How does a small protein hold on to a surface where greasy side chains lie right beside charged ones? That is the chemical problem at this site, which combines a stretch of strand with neighboring helices. A partner has to satisfy backbone hydrogen bonds, cover nonpolar groups and accommodate acidic ones, all within a small space. Our target is a PepSY domain-containing protein from a Pseudomonadota bacterium, and our binder is a 75-residue minibinder.

Here is the target sequence: MKTLSTIFAATLLSSVAFAQAPAGTISTKDKKSKDYASLATITLQEAVDAALVKVPGKAVDAELDSENGFLVYEVKVVATDNTNHEVTVDAGNKAILKAEAKKGMFK

And here is the starting binder: QRRKKLAAAAANATYLRMVPFDDGTIMSRLGIDPDGELFVEITRPGRPTERIPIDSEREFDRVVAREKRALRAAA

Computed backbone of the complex, before any changes:
């Protein structure tokens, strides 16, 4: 007669929903790299600044590129603890699409 | 005339990539002007900014490698 078991199951599902990463906003389908500059609505520096908010450190490489069919800035950061990270920033709205710790040295 | 045109184009350029080197004391940037012309911009302490016209994005890595080699030879 008690519905308490239903409540605890719903709580578990709610916790998982918070892990979702945002999607890109600018499609690169049928675009060449020479066209990317005109498609980006944020600048390289804005993307670097956003990446350094997510991962405090020093940016050692940043590039306007395509990932999973979307226009992004890929920013390589050496964090303040000397760990290496790659931060993917959407070129349309500055959203952090991915922040990934990397093993090894950046080139 | 050519230099003046390149400098004005760089002022309105979009930057596509940046790579610091020599422990961050030298900054290299890949830029494209409104006419679609590519260049590498290199900033060094105590020197004027250098702008090098290039024909393709692949040339960016070659220019950076050349500058790194020149830095080693001067050390």
């Amino acid at each position: 007669m008690k519905t308490l078991s239903t409540i605890f199951a719903a709580t578990l599902l709610s916790s998982v929903a918070f892990a979702q990463a945002p999607a890109g906003t600018i499609s690169t389908k049928d675009k060449k790299s020479k066209d990317y500059a005109s498609l980006a609505t944020i600048t390289l520096q804005e993307a670097v600044d956003a990446a350094l908010v997510k991962v405090p450190g020093k940016a050692v490489d940043a590039e306007l590129d395509s990932e999973n069919g979307f226009l992004v800035y890929e920013v390589k950061v050496v964090a303040t603890d000397n760990t290496n990270h790659e931060v993917t920033v959407d070129a349309g709205n500055k959203a952090i699409l991915k922040a990934e710790a990397k093993k090894g040295m950046f080139k | 005339q050519r230099r003046k045109k390149l400098a004005a184009a760089a002022a309105n350029a979009t930057y596509l990539r940046m790579v610091p080197f020599d422990d961050g004391t030298i900054m290299s940037r890949l830029g494209i002007d409104p006419d679609g012309e590519l260049f590498v911009e290199i900033t060094r302490p105590g020197r004027p900014t250098e702008r090098i016209p290039i024909d393709s994005e692949r040339e960016f890595d070659r220019v950076v490698a050349r500058e790194k080699r020149a830095l080693r030879a001067a050390a």

Every structure and outcome we discuss is a model prediction, and experiments might tell a different story.

At the outset, the binder's first strand runs alongside the target's strand, with binder L16 and M18 making backbone hydrogen bonds to target L64 and A62. Each design makes one swap in the parent sequence, meaning the best binder so far, and is compared with it. The swapped residue is always the binder's.

We begin with L16H. This leucine, in the first strand, rests against A37 in a target helix while its backbone pairs with target L64. The modelled interface deteriorates sharply. With histidine, the binder has no reliable placement on the target, so there are no new contacts to read. A polar ring is probably a poor substitute for a hydrocarbon beside that alanine.

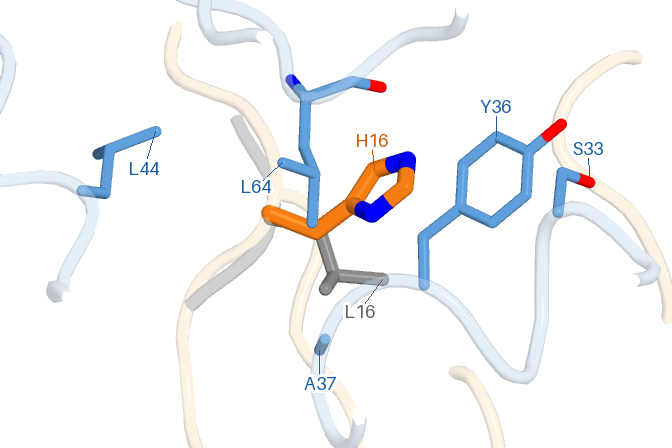
The L16H swap near target S33, Y36, A37, L44 and L64, with the old side chain in gray, the new one in orange and target residues in blue. The close-ups each come from a single predicted structure, whose polar contacts are dashed; some don't hold up in repeat predictions, and the text doesn't count them.

Two residues back along the strand comes T14I, at a threonine that also touches target A37. Predicted affinity is essentially unchanged. Isoleucine keeps that contact, and binder R17 picks up a salt bridge to target E63. The threonine hydroxyl seems dispensable, but we keep the starting sequence as parent.

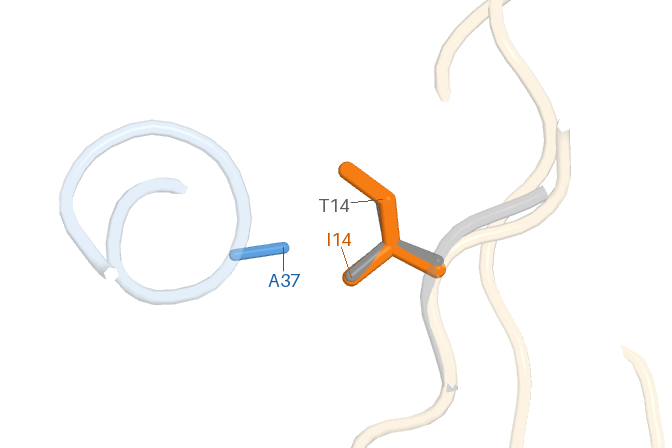
The T14I swap beside target A37.

Now consider M18Y. The methionine nestles among target L44, V48, A59 and A62, and its backbone bonds to A62. Predicted binding is far weaker. The model cannot settle on a bound arrangement. A flexible methionine can bend to fit such a nonpolar hollow, whereas tyrosine's rigid, hydroxyl-tipped ring presumably cannot.

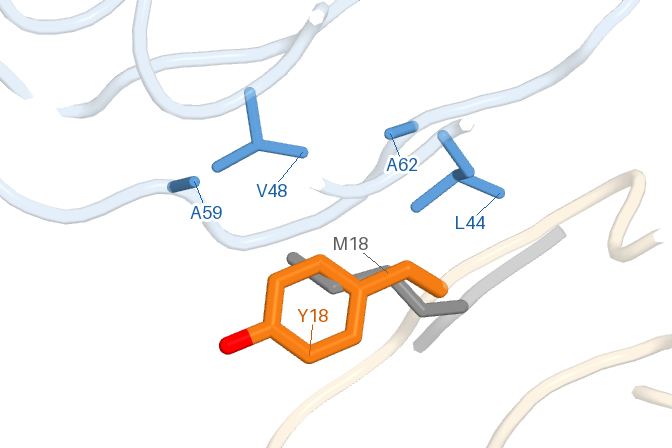
The M18Y swap with target L44, V48, A59 and A62.

M18D puts a short, acidic side chain in place of that same methionine, amid the same nonpolar target residues. This swap is computed to be highly unfavorable. Again, no trustworthy complex emerges, and burying a carboxylate without a partner is the likely cost. Taken with tyrosine, this suggests the hollow selects for both shape and nonpolar character.

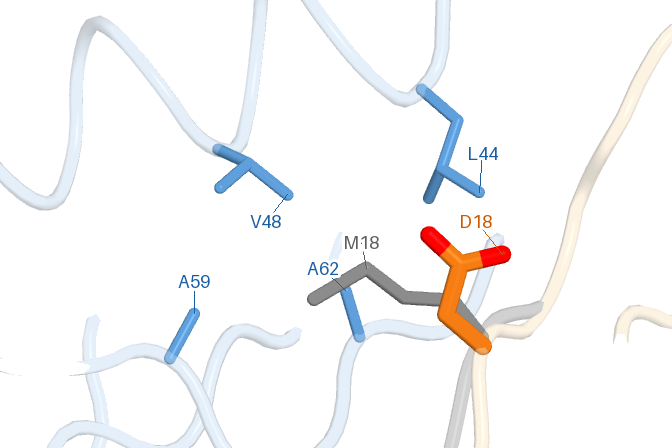
The M18D variant laid onto the parent's pose, with target L44, V48, A59 and A62.

With L16W we return to the leucine that touches target A37 and pairs with target L64. Predicted affinity decreases steeply. The binder's position becomes uncertain, as it does with histidine. Tryptophan is amply hydrophobic, so greasiness alone appears insufficient, and the space may simply be wrong for a flat ring.

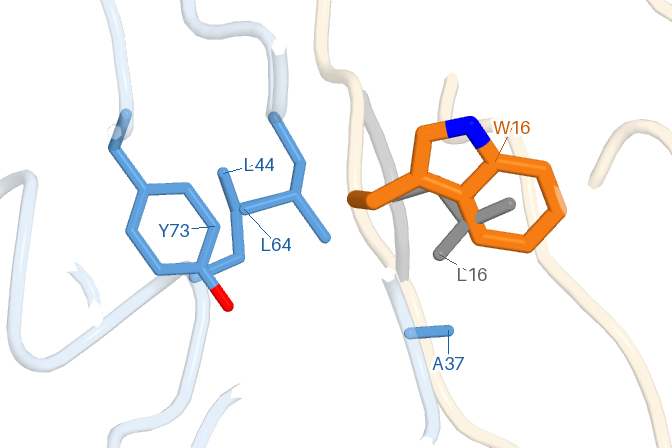
The L16W swap among target A37, L44, L64 and Y73.

Between those positions sits the site of R17K. The arginine forms a salt bridge with target D61 and lies against target E63. The modelled interface is about as good as before. Lysine gives up D61 but both touches and pairs with E63, so one ion pair plausibly stands in for the other. The parent keeps its arginine.

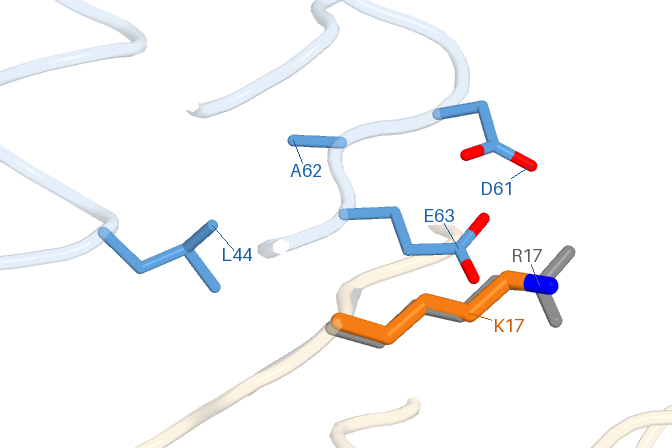
The R17K swap with target L44, D61, A62 and E63.

The next design, T14V, trades the hydroxyl of the threonine beside target A37 for a methyl group. Predicted binding is neither stronger nor weaker. Valine touches A37 just as threonine and isoleucine do. All three branch at the beta carbon, which suits a strand and may be all this position needs.

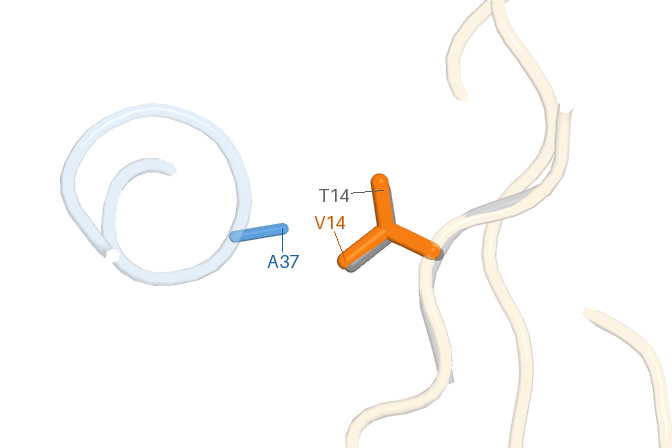
The T14V swap next to target A37.

Farther along the strand, P20D replaces a proline that leans on target V60. The swap is computed to be roughly neutral. Aspartate has the backbone NH that proline lacks, and it makes a backbone hydrogen bond with V60 while still touching it. However, binder M18 loses its side-chain contacts with target V48 and A62. Those losses, or aspartate's poor fit to strands, may cancel the gain.

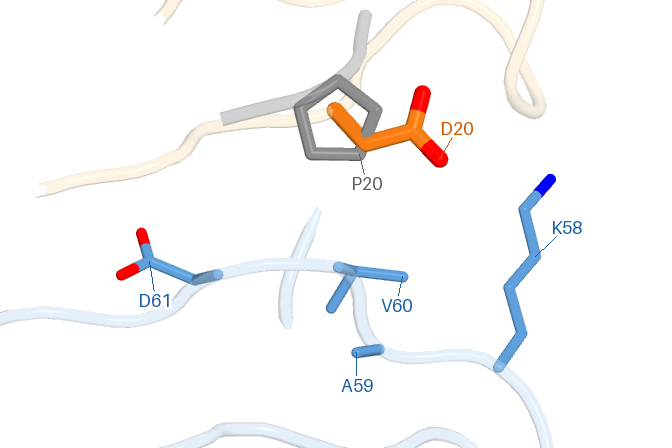
The P20D swap with target K58, A59, V60 and D61.

P20V changes that same proline against target V60. Here the modelled interface improves. Valine also forms the backbone bond and keeps the V60 contact, though binder M18 slips away from target V48. Since aspartate makes this bond too, the bond cannot be the whole explanation, and valine's liking for strands probably contributes. This design becomes the parent sequence.

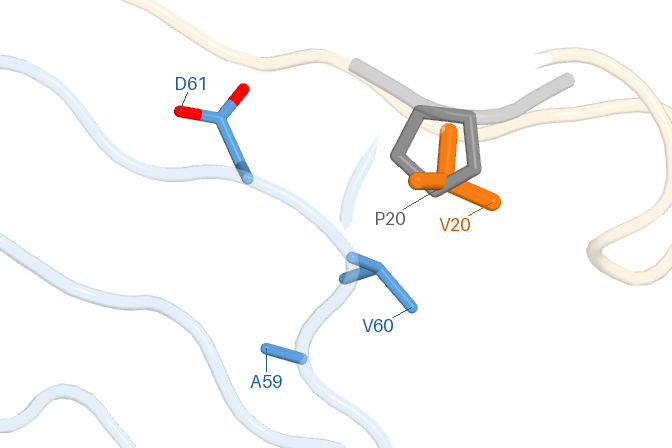
The P20V swap with target A59, V60 and D61.

On that background we try R17L, where the arginine now has target E63 as its steady contact. Predicted affinity decreases. Leucine still touches E63, so the contacts alone do not account for the drop. With lysine tolerated and leucine penalized, a fair inference is that positive charge helps over this acidic stretch. Arginine stays.

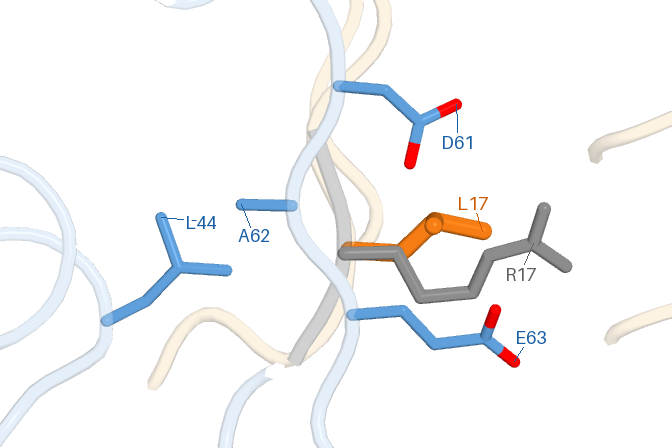
The R17L swap with target L44, D61, A62 and E63.

In V19T, we alter a first-strand valine that only grazes target V60 and D61. Predicted binding holds steady. The threonine hydrogen bonds to the backbone of V60 and to D61, while binder M18 loses its side-chain contact with target A62. New hydrogen bonds often just replace bonds to water, which may be why they earn nothing here.

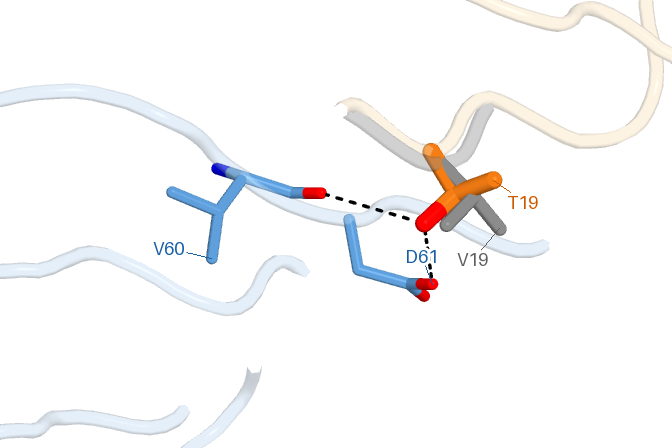
The V19T swap beside target V60 and D61.

Let us move to the binder's second helix for E57Q. This glutamate makes only glancing contact with target S33. There is no appreciable change in predicted affinity. Glutamine brushes S33 just as lightly, suggesting that the charge matters little at this edge of the site.

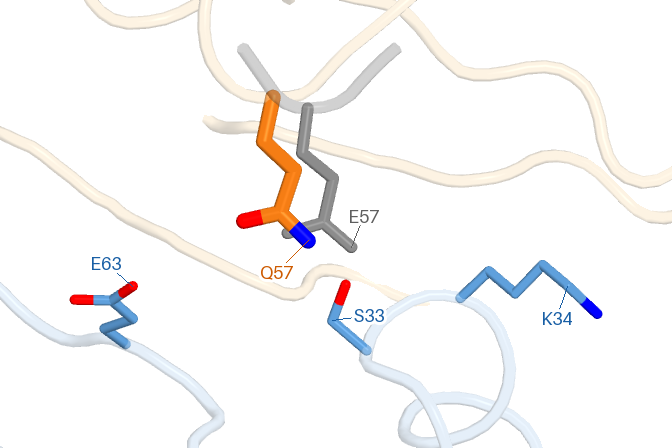
The E57Q swap with target S33, K34 and E63.

S28N lies in the binder's second strand, at a serine with no persistent target contact. The swap is computed to be favorable. Asparagine has no lasting contact either, so the interface offers no explanation, although an effect on the binder's own conformation is possible. We carry N28 forward with V20.

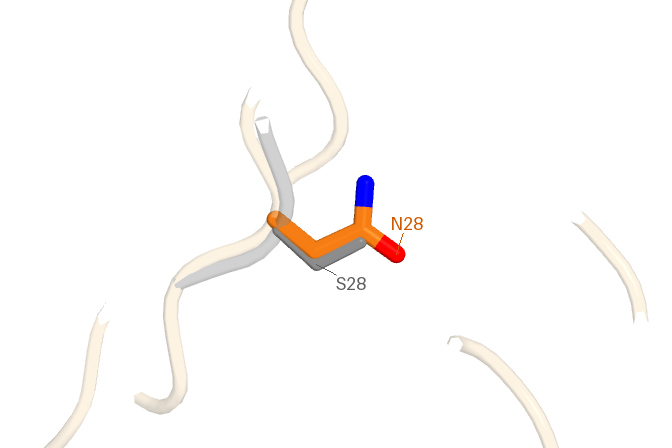
The S28N swap, with no target residue near enough to be drawn.

Back in the first strand, Y15N replaces a tyrosine that lies against target L44. Predicted binding is stronger. Asparagine still reaches L44, and salt bridges appear from binder R17 to target D61 and from binder R29 to target E63. Meanwhile, binder M18 loses side-chain contacts with target D61 and A62. Removing the bulky ring may let the binder settle where its arginines pair better. N15 joins the parent sequence.

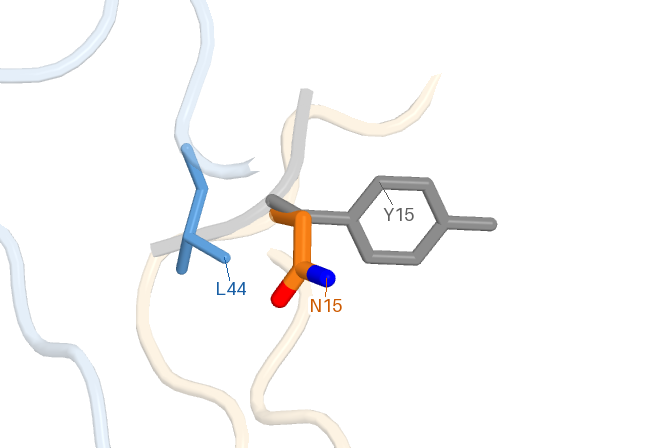
The Y15N swap beside target L44.

K68R takes us to the second helix again, where the lysine touches K107 in a target loop. The modelled interface neither improves nor deteriorates. Arginine keeps that contact, and binder R17 adds a salt bridge to target E63. The two long, basic side chains seem interchangeable here, and lysine remains.

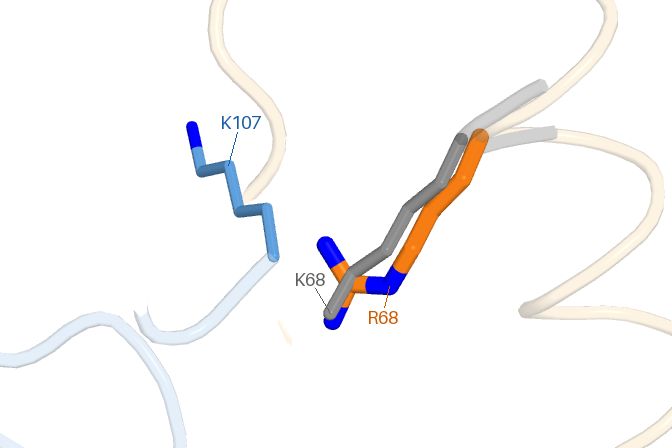
The K68R swap next to target K107.

What about R29E? This second-strand arginine forms a salt bridge with target E63, and the swap reverses its charge. The change is computed to be unfavorable. Glutamate makes no sustained contact with the target, and the lost ion pair is the likely reason.

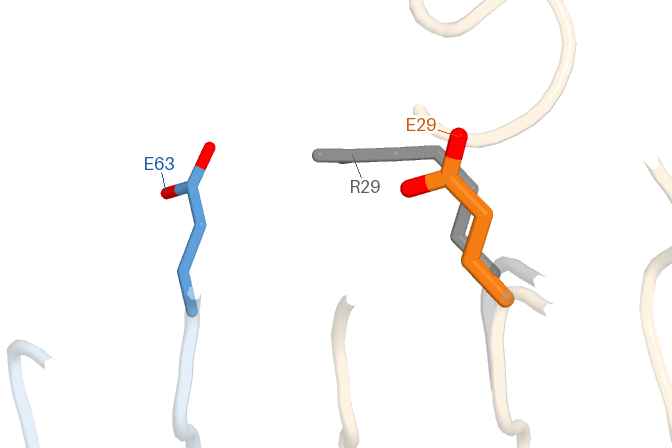
The R29E swap near target E63.

R29I gives us a nonpolar residue in place of the same arginine that pairs with target E63. Predicted affinity decreases greatly. Isoleucine likewise has no steady partner on the target. Both replacements point to the value of the salt bridge, but the contacts do not tell us why isoleucine fares worse than glutamate. We retain R29.

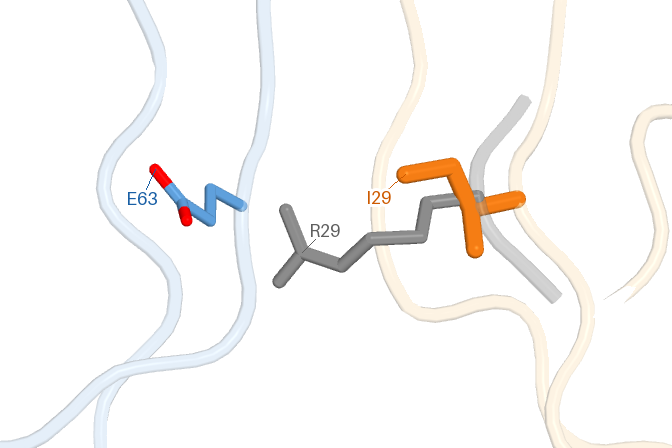
The R29I swap near target E63.

With V20E we revisit the valine that touches target V60 and bonds to its backbone. Predicted binding stays about level. Glutamate preserves the backbone bond and trades side-chain contact with V60 for contact and a salt bridge with target K58, while binder M18 now touches V60. Glutamate is longer than aspartate and better suited to strands, which may explain why it can match valine. The parent sequence stands.

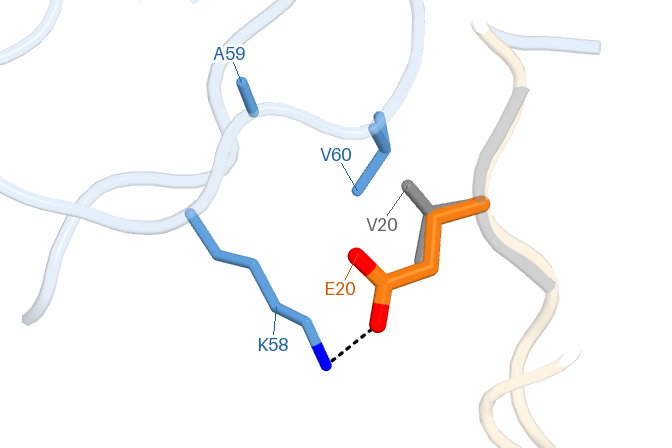
The V20E swap with target K58, A59 and V60.

The best design overall therefore carries P20V, S28N and Y15N. Its predicted binding is far stronger than that of the starting binder, and its interface is modelled with confidence.

Here is its sequence: QRRKKLAAAAANATNLRMVVFDDGTIMNRLGIDPDGELFVEITRPGRPTERIPIDSEREFDRVVAREKRALRAAA

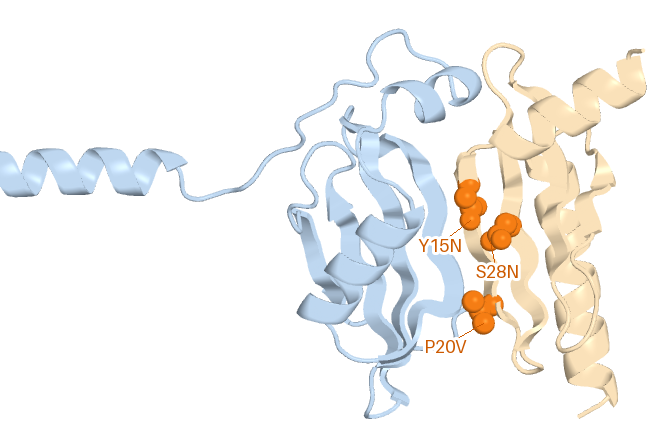
The whole final complex, with the target in pale blue, the binder in pale orange and side chains that differ from the start as orange spheres.

So what does this target want? The predictions favor a binder strand paired with the target's backbone, position 16 to L64, 18 to A62 and 20 to V60. They favor leucine at 16, against target A37, and methionine at 18, against target L44 and A59. Rings at either position, or aspartate at 18, are the changes most clearly to avoid. At binder position 20, valine is preferred to proline, glutamate does about as well as valine, and aspartate offers no advantage over proline.

Facing the target's acidic D61 and E63, the models favor positive charge: arginine or lysine at binder position 17 and arginine at 29. Avoid leucine at the former, and glutamate or isoleucine at the latter. Asparagine is preferred to tyrosine at 15 and, for reasons unknown, to serine at 28. Binder positions 14, 19, 57 and 68 tolerate the conservative swaps tried. Above all, the predictions favor a well-paired strand with nonaromatic, hydrophobic anchors and basic side chains over the target's acids.